# Shaping an antibody against an archaeal Rieske protein

The starting design is an antibody Fv whose heavy and light chains both rest against a Rieske (2Fe-2S) protein from Archaea. Structures and outcomes here are all computed, and none comes from a binding measurement. Numbering runs sequentially along each chain.

Target: MPFVKIGKTSDVQNRKGRLFIVNGNRVAVFNVNGEFFAIDSRCPHHGIDLAGGYLNGKIVTCPGHGWEFDLETGENVILPVSVRKYNIKSEGGNLLLEI

Starting Fv: VH: EVKLLESGGGLVKPGGSLKLSCTASGITISSSHMSWVRQIPEKRLEWVASISGKNTTKYPDSVAGRFTISRDNVRNILYLQMSSLRSEDTALYYCARGRYFSYWGQGTLVTVSS VL: DIVMTQAAFSNPVTLGTSASISCRSTKSLLRENGINRLYWYLQKPGQSPQLLIYQASNRLSGVPNRFSSSGSGTDFTLRISRVEAEDVGVYYCAQGYESPLTFGGGTKLEIK

Predicted structure:
């Protein structure tokens, strides 16, 4: 699958997430100390946007009911549920998403 | 349903080595955060290794440099390679899902004795 | 490392009565988002540990509602109302606030 430029690394502040719409997909992109992660932004519980979630290291907490997802795997850290994980990389200040 | 099954435990002399395996169904080990936890007889639980979704490994000081967590993506098996074993490493070793151990295997006993 | 402290034994209880198990940490487990990073496990005789409660207050599916957890920061209590024979075992608390994750020493629930 091809990598698509979705924005710049500066678009996502350190220890924050931001929502991107890429080919109709809602993708939450997170910056964890210069390393980038991308997951489906819709929390499975009620569809709440994970891009606005609280980060602790590589774990995002959904602002709705406190479900936590591992950014490296897309897995909920406790429950047997997951969100889609996307491959993302940074090159020359650009964010590239495999989609 | 997640199921984890450890194997490879046994009796080993101090200074020896042993490799534990954990087979899994209901999860894909290669794309999951996985951990090893040991239980010293009768009481204490201690985390001893983890491997992240991006293959970052972590260990407590008690085993760092002697234990190595790894996995086989094709066979869906998690491993713990133990080296330079000491009597205090005697324990029941569990494979566990996640950094908060949401699922546990049945354990495999490692006994380190002269 | 954060030290988690539990008494080794609970007071023995009569079946059908309540039991309480205490857990204390050397550092607050409360995150800025209001979530306590405290986890409860039960190890029944002859079995591996199983997770009961995550984030100090959430029961896993299949855990009876007679199990509840209270407390915040450094002091936490697991309460079992109407204790049943199947509740016998060792209860461990653990902190997920910082690495390394550490367990309490376990509290054995005993029936009179």
């Amino acid at each position: 699958m091809p990598f698509v430029k979705i924005g710049k690394t500066s678009d996502v502040q350190n220890r924050k997430g931001r929502l991107f719409i890429v080919n109709g997909n809602r993708v939450a992109v997170f910056n964890v100390n210069g390393e980038f992660f991308a997951i489906d932004s819709r929390c499975p519980h009620h569809g709440i946007d994970l891009a606005g979630g609280y980060l602790n290291g590589k774990i995002v907490t959904c602002p709705g009911h406190g479900w936590e997802f591992d950014l490296e795997t897309g897995e909920n850290v406790i429950l047997p549920v997951s969100v889609r994980k996307y491959n993302i990389k940074s090159e020359g200040g650009n964010l590239l998403l495999e989609i | 349903e997640v199921k984890l099954l450890e194997s490879g435990g046994g009796l080993v002399k101090p200074g020896g080595s042993l490799k534990l395996s954990c087979t899994a169904s209901g999860i894909t080990i290669s794309s999951s955060h996985m951990s090893w936890v040991r239980q010293i007889p009768e009481k204490r639980l201690e985390w001893v290794a983890s491997i992240s979704g991006k293959n970052t490994t972590k260990y407590p000081d008690s085993v760092a440099g002697r234990f190595t967590i790894s996995r086989d993506n094709v066979r869906n098996i998690l491993y713990l390679q133990m080296s330079s074993l000491r009597s205090e490493d005697t324990a029941l070793y569990y494979c566990a899902r996640g950094r908060y151990f949401s699922y546990w295997g049945q354990g495999t006993l490692v006994t380190v004795s002269s | 490392d954060i030290v988690m402290t539990q008494a080794a034994f609970s007071n023995p209880v009569t079946l059908g009565t309540s039991a309480s198990i205490s857990c204390r940490s050397t550092k607050s487990l409360l995150r800025e988002n209001g979530i306590n990073r405290l986890y409860w496990y039960l190890q029944k005789p002859g079995q591996s540990p199983q997770l009961l409660i995550y984030q100090a207050s959430n029961r896993l599916s299949g855990v009876p509602n007679r199990f509840s957890s209270s407390g915040s920061g450094t002091d936490f209590t697991l309460r079992i109302s109407r204790v049943e024979a199947e509740d016998v075992g060792v209860y461990y608390c653990a902190q997920g606030y910082e690495s390394p994750l550490t367990f309490g020493g376990g509290t054995k629930l005993e029936i009179k």

Heavy-chain CDR-H1 and CDR-H2 meet the target's acidic Glu35, Glu72 and Glu75. CDR-H3 lies along the target loop from Asn76 to Leu79, where heavy-chain Arg97 hydrogen-bonds to the backbone. The light chain helps surround target Ile78 and reaches across to target Tyr54, Gly66 and Glu68. Each mutant is compared with the parent sequence, meaning the best design so far.

## Heavy-chain Asn55 to Gly

The Asn55 to Gly mutant is predicted to bind about as well as the parent sequence. Neither residue makes a lasting contact with the target from this CDR-H2 position, so the amide seems dispensable. Asn55 stays.

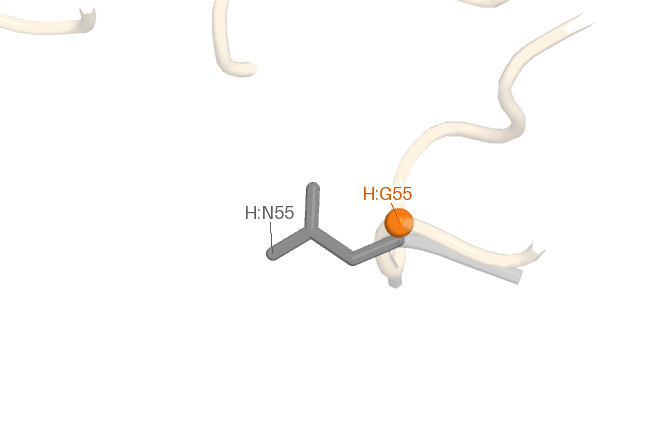
Heavy-chain Asn55 to Gly, with the old side chain gray and the new orange; target residues, blue in these close-ups, are too distant to appear. In every panel, a dashed line is a polar contact in that particular model; the text follows the consensus of the predictions, so the two can differ.

## Heavy-chain Ser52 to Pro

Engineered into the parent sequence, Ser52 to Pro loosens predicted binding. The CDR-H2 serine hydrogen-bonds to target Glu72, whereas proline, with no donor to offer, only grazes Glu72 and Thr73. Heavy-chain Lys54 also stops leaning on Glu72. Heavy-chain His33 gains a backbone hydrogen bond with target Glu75, and light-chain Arg31 meets target Asn56, but these apparently do not compensate. Serine is kept.

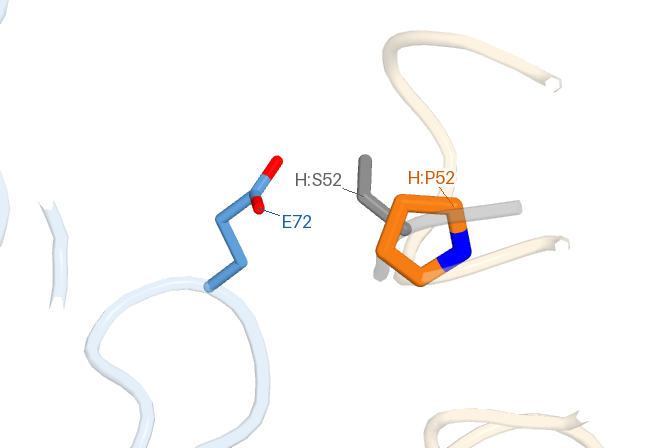
Heavy-chain Ser52 to Pro, beside target Glu72.

## Heavy-chain Lys54 to Tyr

The predicted outcome of Lys54 to Tyr is weaker engagement of the target. This CDR-H2 lysine forms a salt bridge with target Glu35 and lies against Phe37 and Glu72. The mutant cannot be placed reliably, but a rigid, neutral ring plausibly suits these acidic neighbours less than a flexible cation does. Lysine remains.

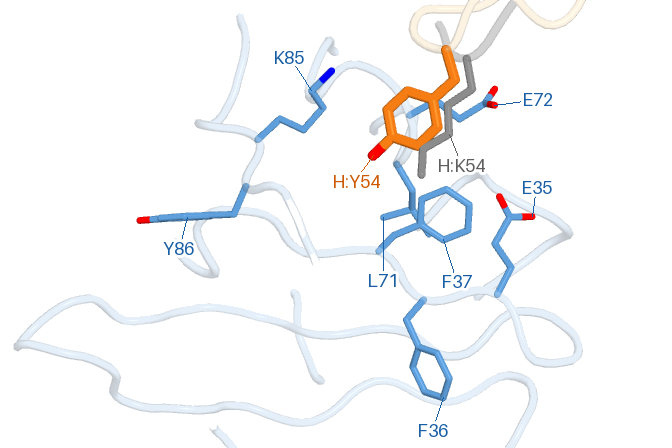
Heavy-chain Lys54 to Tyr, with target residues including Glu35, Phe37 and Glu72.

## Heavy-chain Tyr100 to Leu

Changing Tyr100 to Leu brings a large predicted loss in complex formation. The CDR-H3 tyrosine rests against target Val77 and Ile78, and with leucine no dependable binding arrangement emerges. I infer that hydrophobicity alone is not enough, since a branched side chain cannot reproduce the flat face of a ring. The change is dropped.

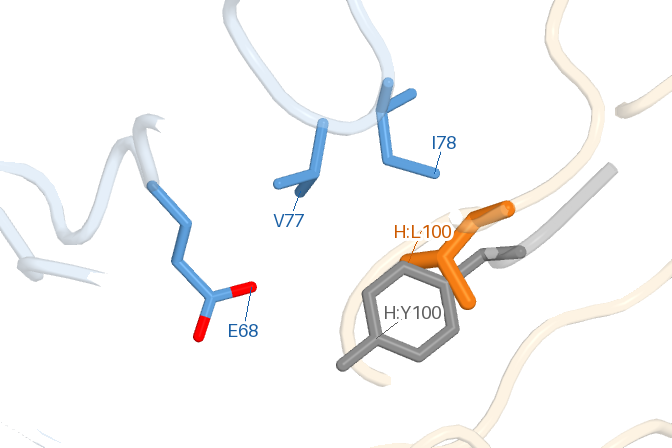
Heavy-chain Tyr100 to Leu, near target Glu68, Val77 and Ile78.

## Heavy-chain Ser102 to Tyr

The Ser102 to Tyr mutant is expected to bind far more weakly than the parent sequence. This small CDR-H3 residue tucks against target Ile78, which light-chain Leu51 and Tyr54 also touch. There may be no room for a ring, although the mutant's position is too uncertain to show a clash. Serine stays.

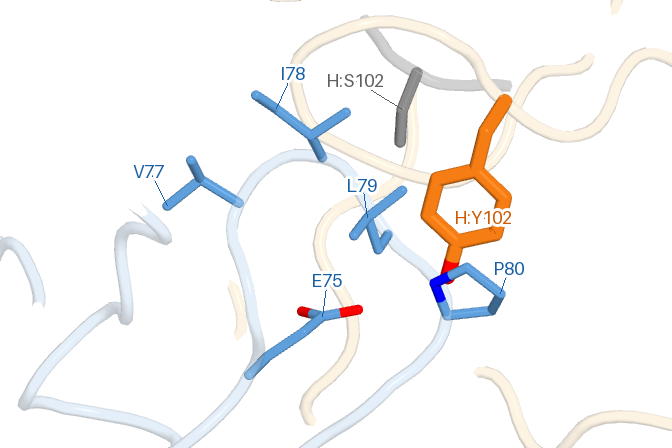
Heavy-chain Ser102 to Tyr, alongside target Glu75 and Val77 through Pro80.

## Light-chain Leu60 to Phe

Introducing Leu60 to Phe weakens modelled binding. From CDR-L2, leucine just brushes target Ile78 and Leu79, while phenylalanine presses against both. That looks like a good hydrophobic match, so the contacts do not explain the loss, and more contact need not mean a better design. Leucine is retained.

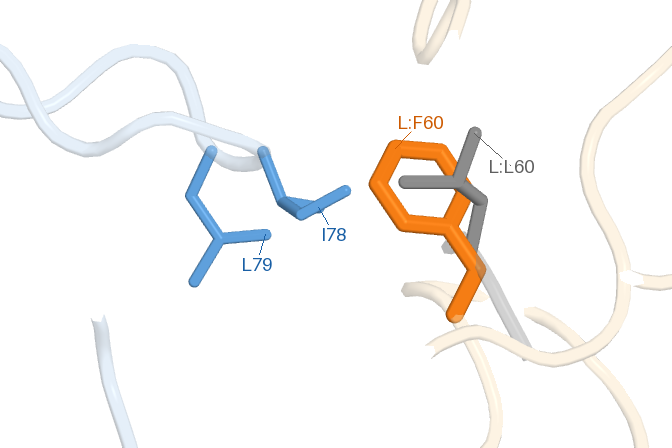
Light-chain Leu60 to Phe, next to target Ile78 and Leu79.

## Heavy-chain Arg99 to Leu

For Arg99 to Leu, the predicted outcome is a steep loss of engagement. This CDR-H3 arginine does double duty, lying against target Ile59 and forming a salt bridge with Asp70. The mutant has no trustworthy placement. Leucine might supply nonpolar contact, but it cannot pair with the carboxylate, which is the likely cost. Arginine stays.

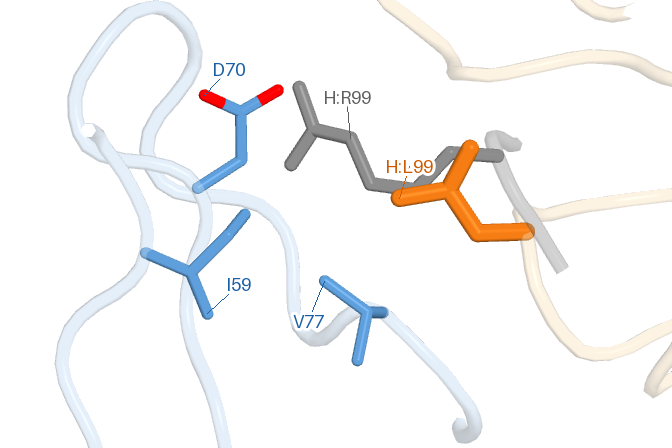
Heavy-chain Arg99 to Leu, with target Ile59, Asp70 and Val77.

## Heavy-chain His33 to Tyr

Changing His33 to Tyr gives a predicted gain in complex formation. Both residues make only glancing contact from CDR-H1 with target Asp70, Thr73 and Glu75. The larger ring might fill space better or steady neighbouring loops, but the contacts themselves offer no explanation. Tyr33 joins the parent sequence and is carried forward.

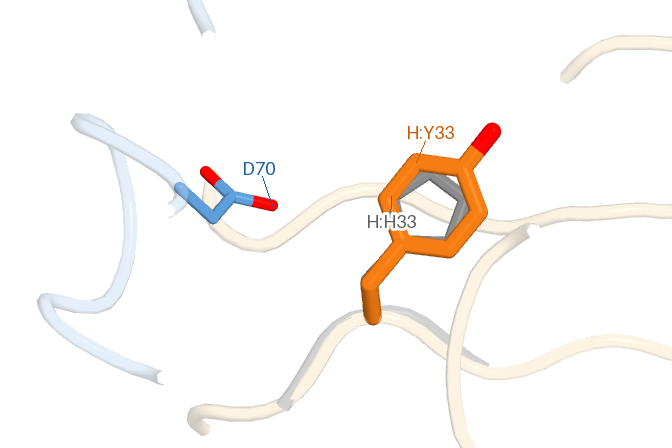
Heavy-chain His33 to Tyr, near target Asp70.

## Heavy-chain Tyr100 to His

Against the updated parent sequence, the Tyr100 to His mutant is predicted to bind more weakly. Histidine still lies against target Val77 and Ile78, and the loss is milder than with leucine. A flat ring thus seems to preserve the arrangement, while a smaller, more polar one probably covers these nonpolar side chains less well. Tyrosine is kept.

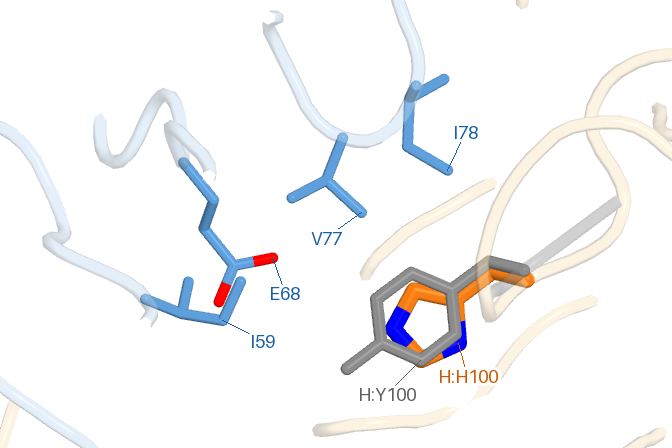
Heavy-chain Tyr100 to His, with target Ile59, Glu68, Val77 and Ile78.

## Heavy-chain Arg99 to Phe

Built into the parent sequence, Arg99 to Phe greatly loosens predicted binding. Arginine's contacts with target Ile59 and Asp70 give way to a complex too uncertain to interpret. Since leucine fares similarly, the likely problem is what both lack, a long side chain with a positive tip for Asp70. Arg99 remains.

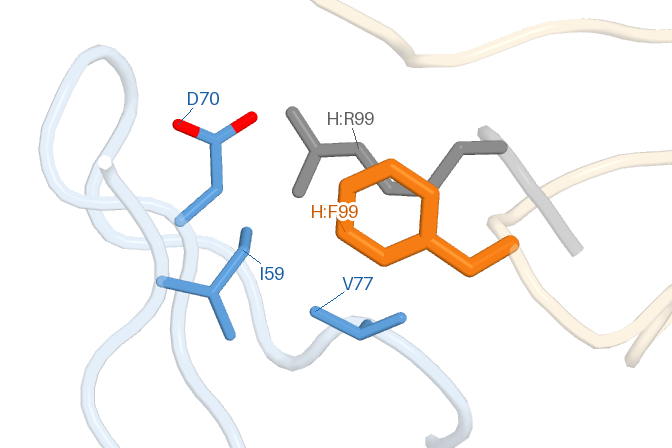
Heavy-chain Arg99 to Phe, facing target Ile59, Asp70 and Val77.

## Heavy-chain Ile29 to Val

The computed outcome of Ile29 to Val is essentially unchanged engagement. Neither side chain keeps in touch with the target, and removing one carbon from a branched hydrophobic residue presumably disturbs CDR-H1 little. The parent sequence keeps isoleucine.

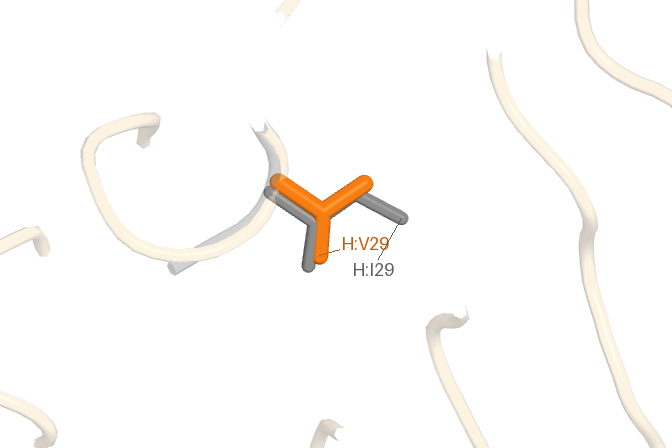
Heavy-chain Ile29 to Val, with no target residue near enough to draw.

## Heavy-chain Gly53 to His

Changing Gly53 to His carries a large predicted loss in complex formation. The CDR-H2 glycine hydrogen-bonds through its backbone to target Glu72, and the mutant does not settle convincingly on the target. A bulky side chain could obstruct that close approach or disfavor a turn that glycine adopts easily. Glycine stays.

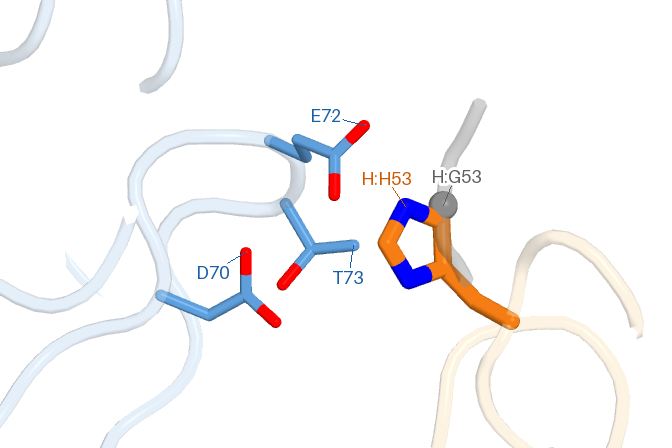
Heavy-chain Gly53 to His, near target Asp70, Glu72 and Thr73.

## Heavy-chain Ser31 to Asn

The Ser31 to Asn mutant and the parent sequence are expected to bind about equally. Either residue merely skims target Thr73 and Glu75, which suggests that this edge of CDR-H1 accepts one small polar group as readily as the other. The change is not carried forward.

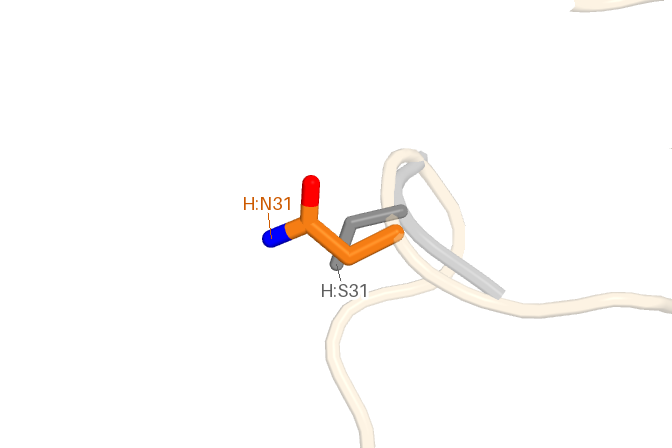
Heavy-chain Ser31 to Asn, with the target too distant to be drawn.

## Heavy-chain Ile27 to Arg

Placed in the parent sequence, Ile27 to Arg sharply weakens predicted binding. Isoleucine has no persistent target contact and the mutant's placement is unreliable, so contacts cannot account for this. A hydrophobic residue here often anchors CDR-H1 to its own domain, and a charged one may unsettle the loop. Isoleucine remains.

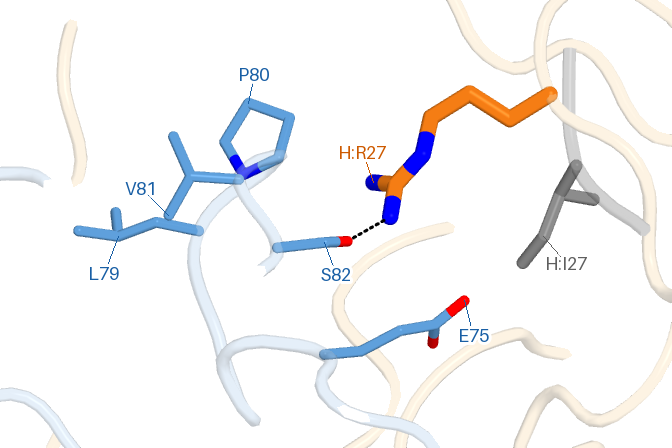
Heavy-chain Ile27 to Arg, with target Glu75 and Leu79 through Ser82.

## Heavy-chain Tyr100 to Trp

For Tyr100 to Trp, the predicted outcome is a severe loss of engagement. Tyrosine fits against target Val77 and Ile78, but tryptophan yields no credible complex. Taken with leucine and histidine, this suggests that the site wants a flat ring close to tyrosine's size, and that indole is too bulky. Tyr100 stays.

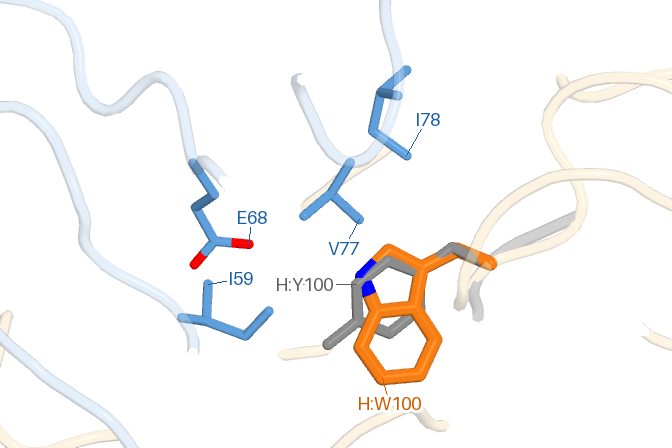
Heavy-chain Tyr100 to Trp, among target Ile59, Glu68, Val77 and Ile78.

## Light-chain Arg37 to Tyr

Changing Arg37 to Tyr gives a large predicted gain in complex formation. The CDR-L1 arginine forms a salt bridge with target Glu68, whereas tyrosine hydrogen-bonds to that glutamate and also lies against it. The ring probably adds a close fit while keeping a polar partner for the carboxylate, with no charge of its own to strip of water. Tyr37 is adopted.

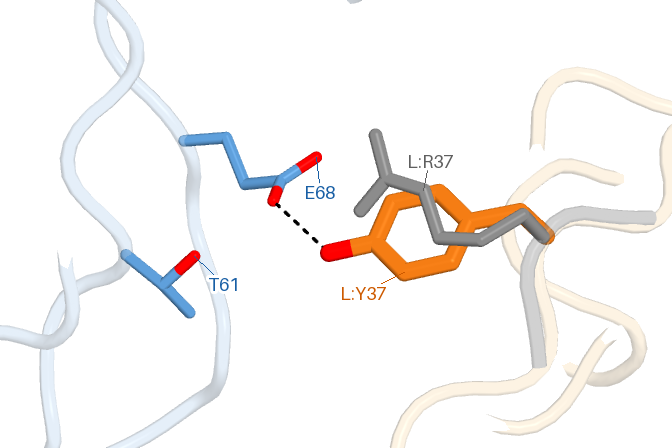
Light-chain Arg37 to Tyr, beside target Thr61 and Glu68.

## The resulting design

The best design combines heavy-chain His33 to Tyr with light-chain Arg37 to Tyr. It is predicted to bind far better than the starting Fv, and its interface is modelled with confidence.

Final Fv: VH: EVKLLESGGGLVKPGGSLKLSCTASGITISSSYMSWVRQIPEKRLEWVASISGKNTTKYPDSVAGRFTISRDNVRNILYLQMSSLRSEDTALYYCARGRYFSYWGQGTLVTVSS VL: DIVMTQAAFSNPVTLGTSASISCRSTKSLLRENGINYLYWYLQKPGQSPQLLIYQASNRLSGVPNRFSSSGSGTDFTLRISRVEAEDVGVYYCAQGYESPLTFGGGTKLEIK

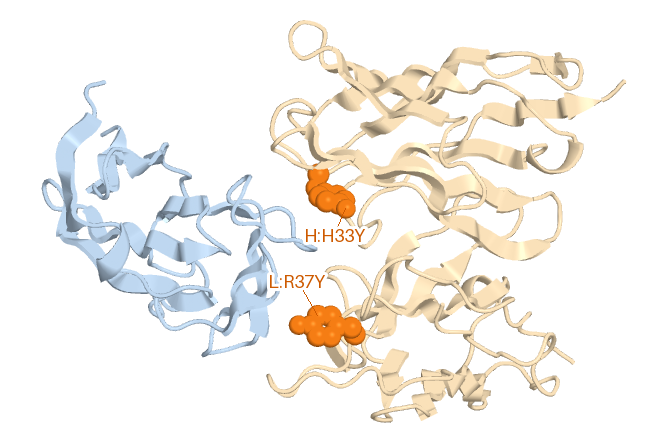
The final complex, with the target pale blue, the Fv pale orange and the changed side chains as orange spheres.

## What this target wants from a binder

The predictions favor a close-fitting cradle for target Val77 and Ile78, with tyrosine at heavy-chain 100 and a small serine at 102. Light-chain Tyr39, Leu51 and Tyr54 complete it around Ile78, and heavy-chain Arg97 holds the loop's backbone and pairs with target Glu75, though these four were never varied.

Each target carboxylate has its own preferred partner. Asp70 favors heavy-chain Arg99, while Glu68 favors light-chain Tyr37 over arginine, alongside a hydrogen bond from light-chain Gln55. Glu72 is held by heavy-chain Ser52, Gly53 and Lys54, the last preferred to tyrosine although its salt bridge to Glu35 is absent from the final model. Tyrosine is also favored at heavy-chain 33, for reasons that remain unclear.

The predictions argue against bulk at heavy-chain 53 and 102 or light-chain 60, proline at heavy-chain 52, and hydrophobic replacements for heavy-chain Arg99. They also disfavor leucine, histidine or tryptophan at heavy-chain 100, and arginine at heavy-chain 27. The modest changes tried at heavy-chain 29, 31 and 55 make little predicted difference.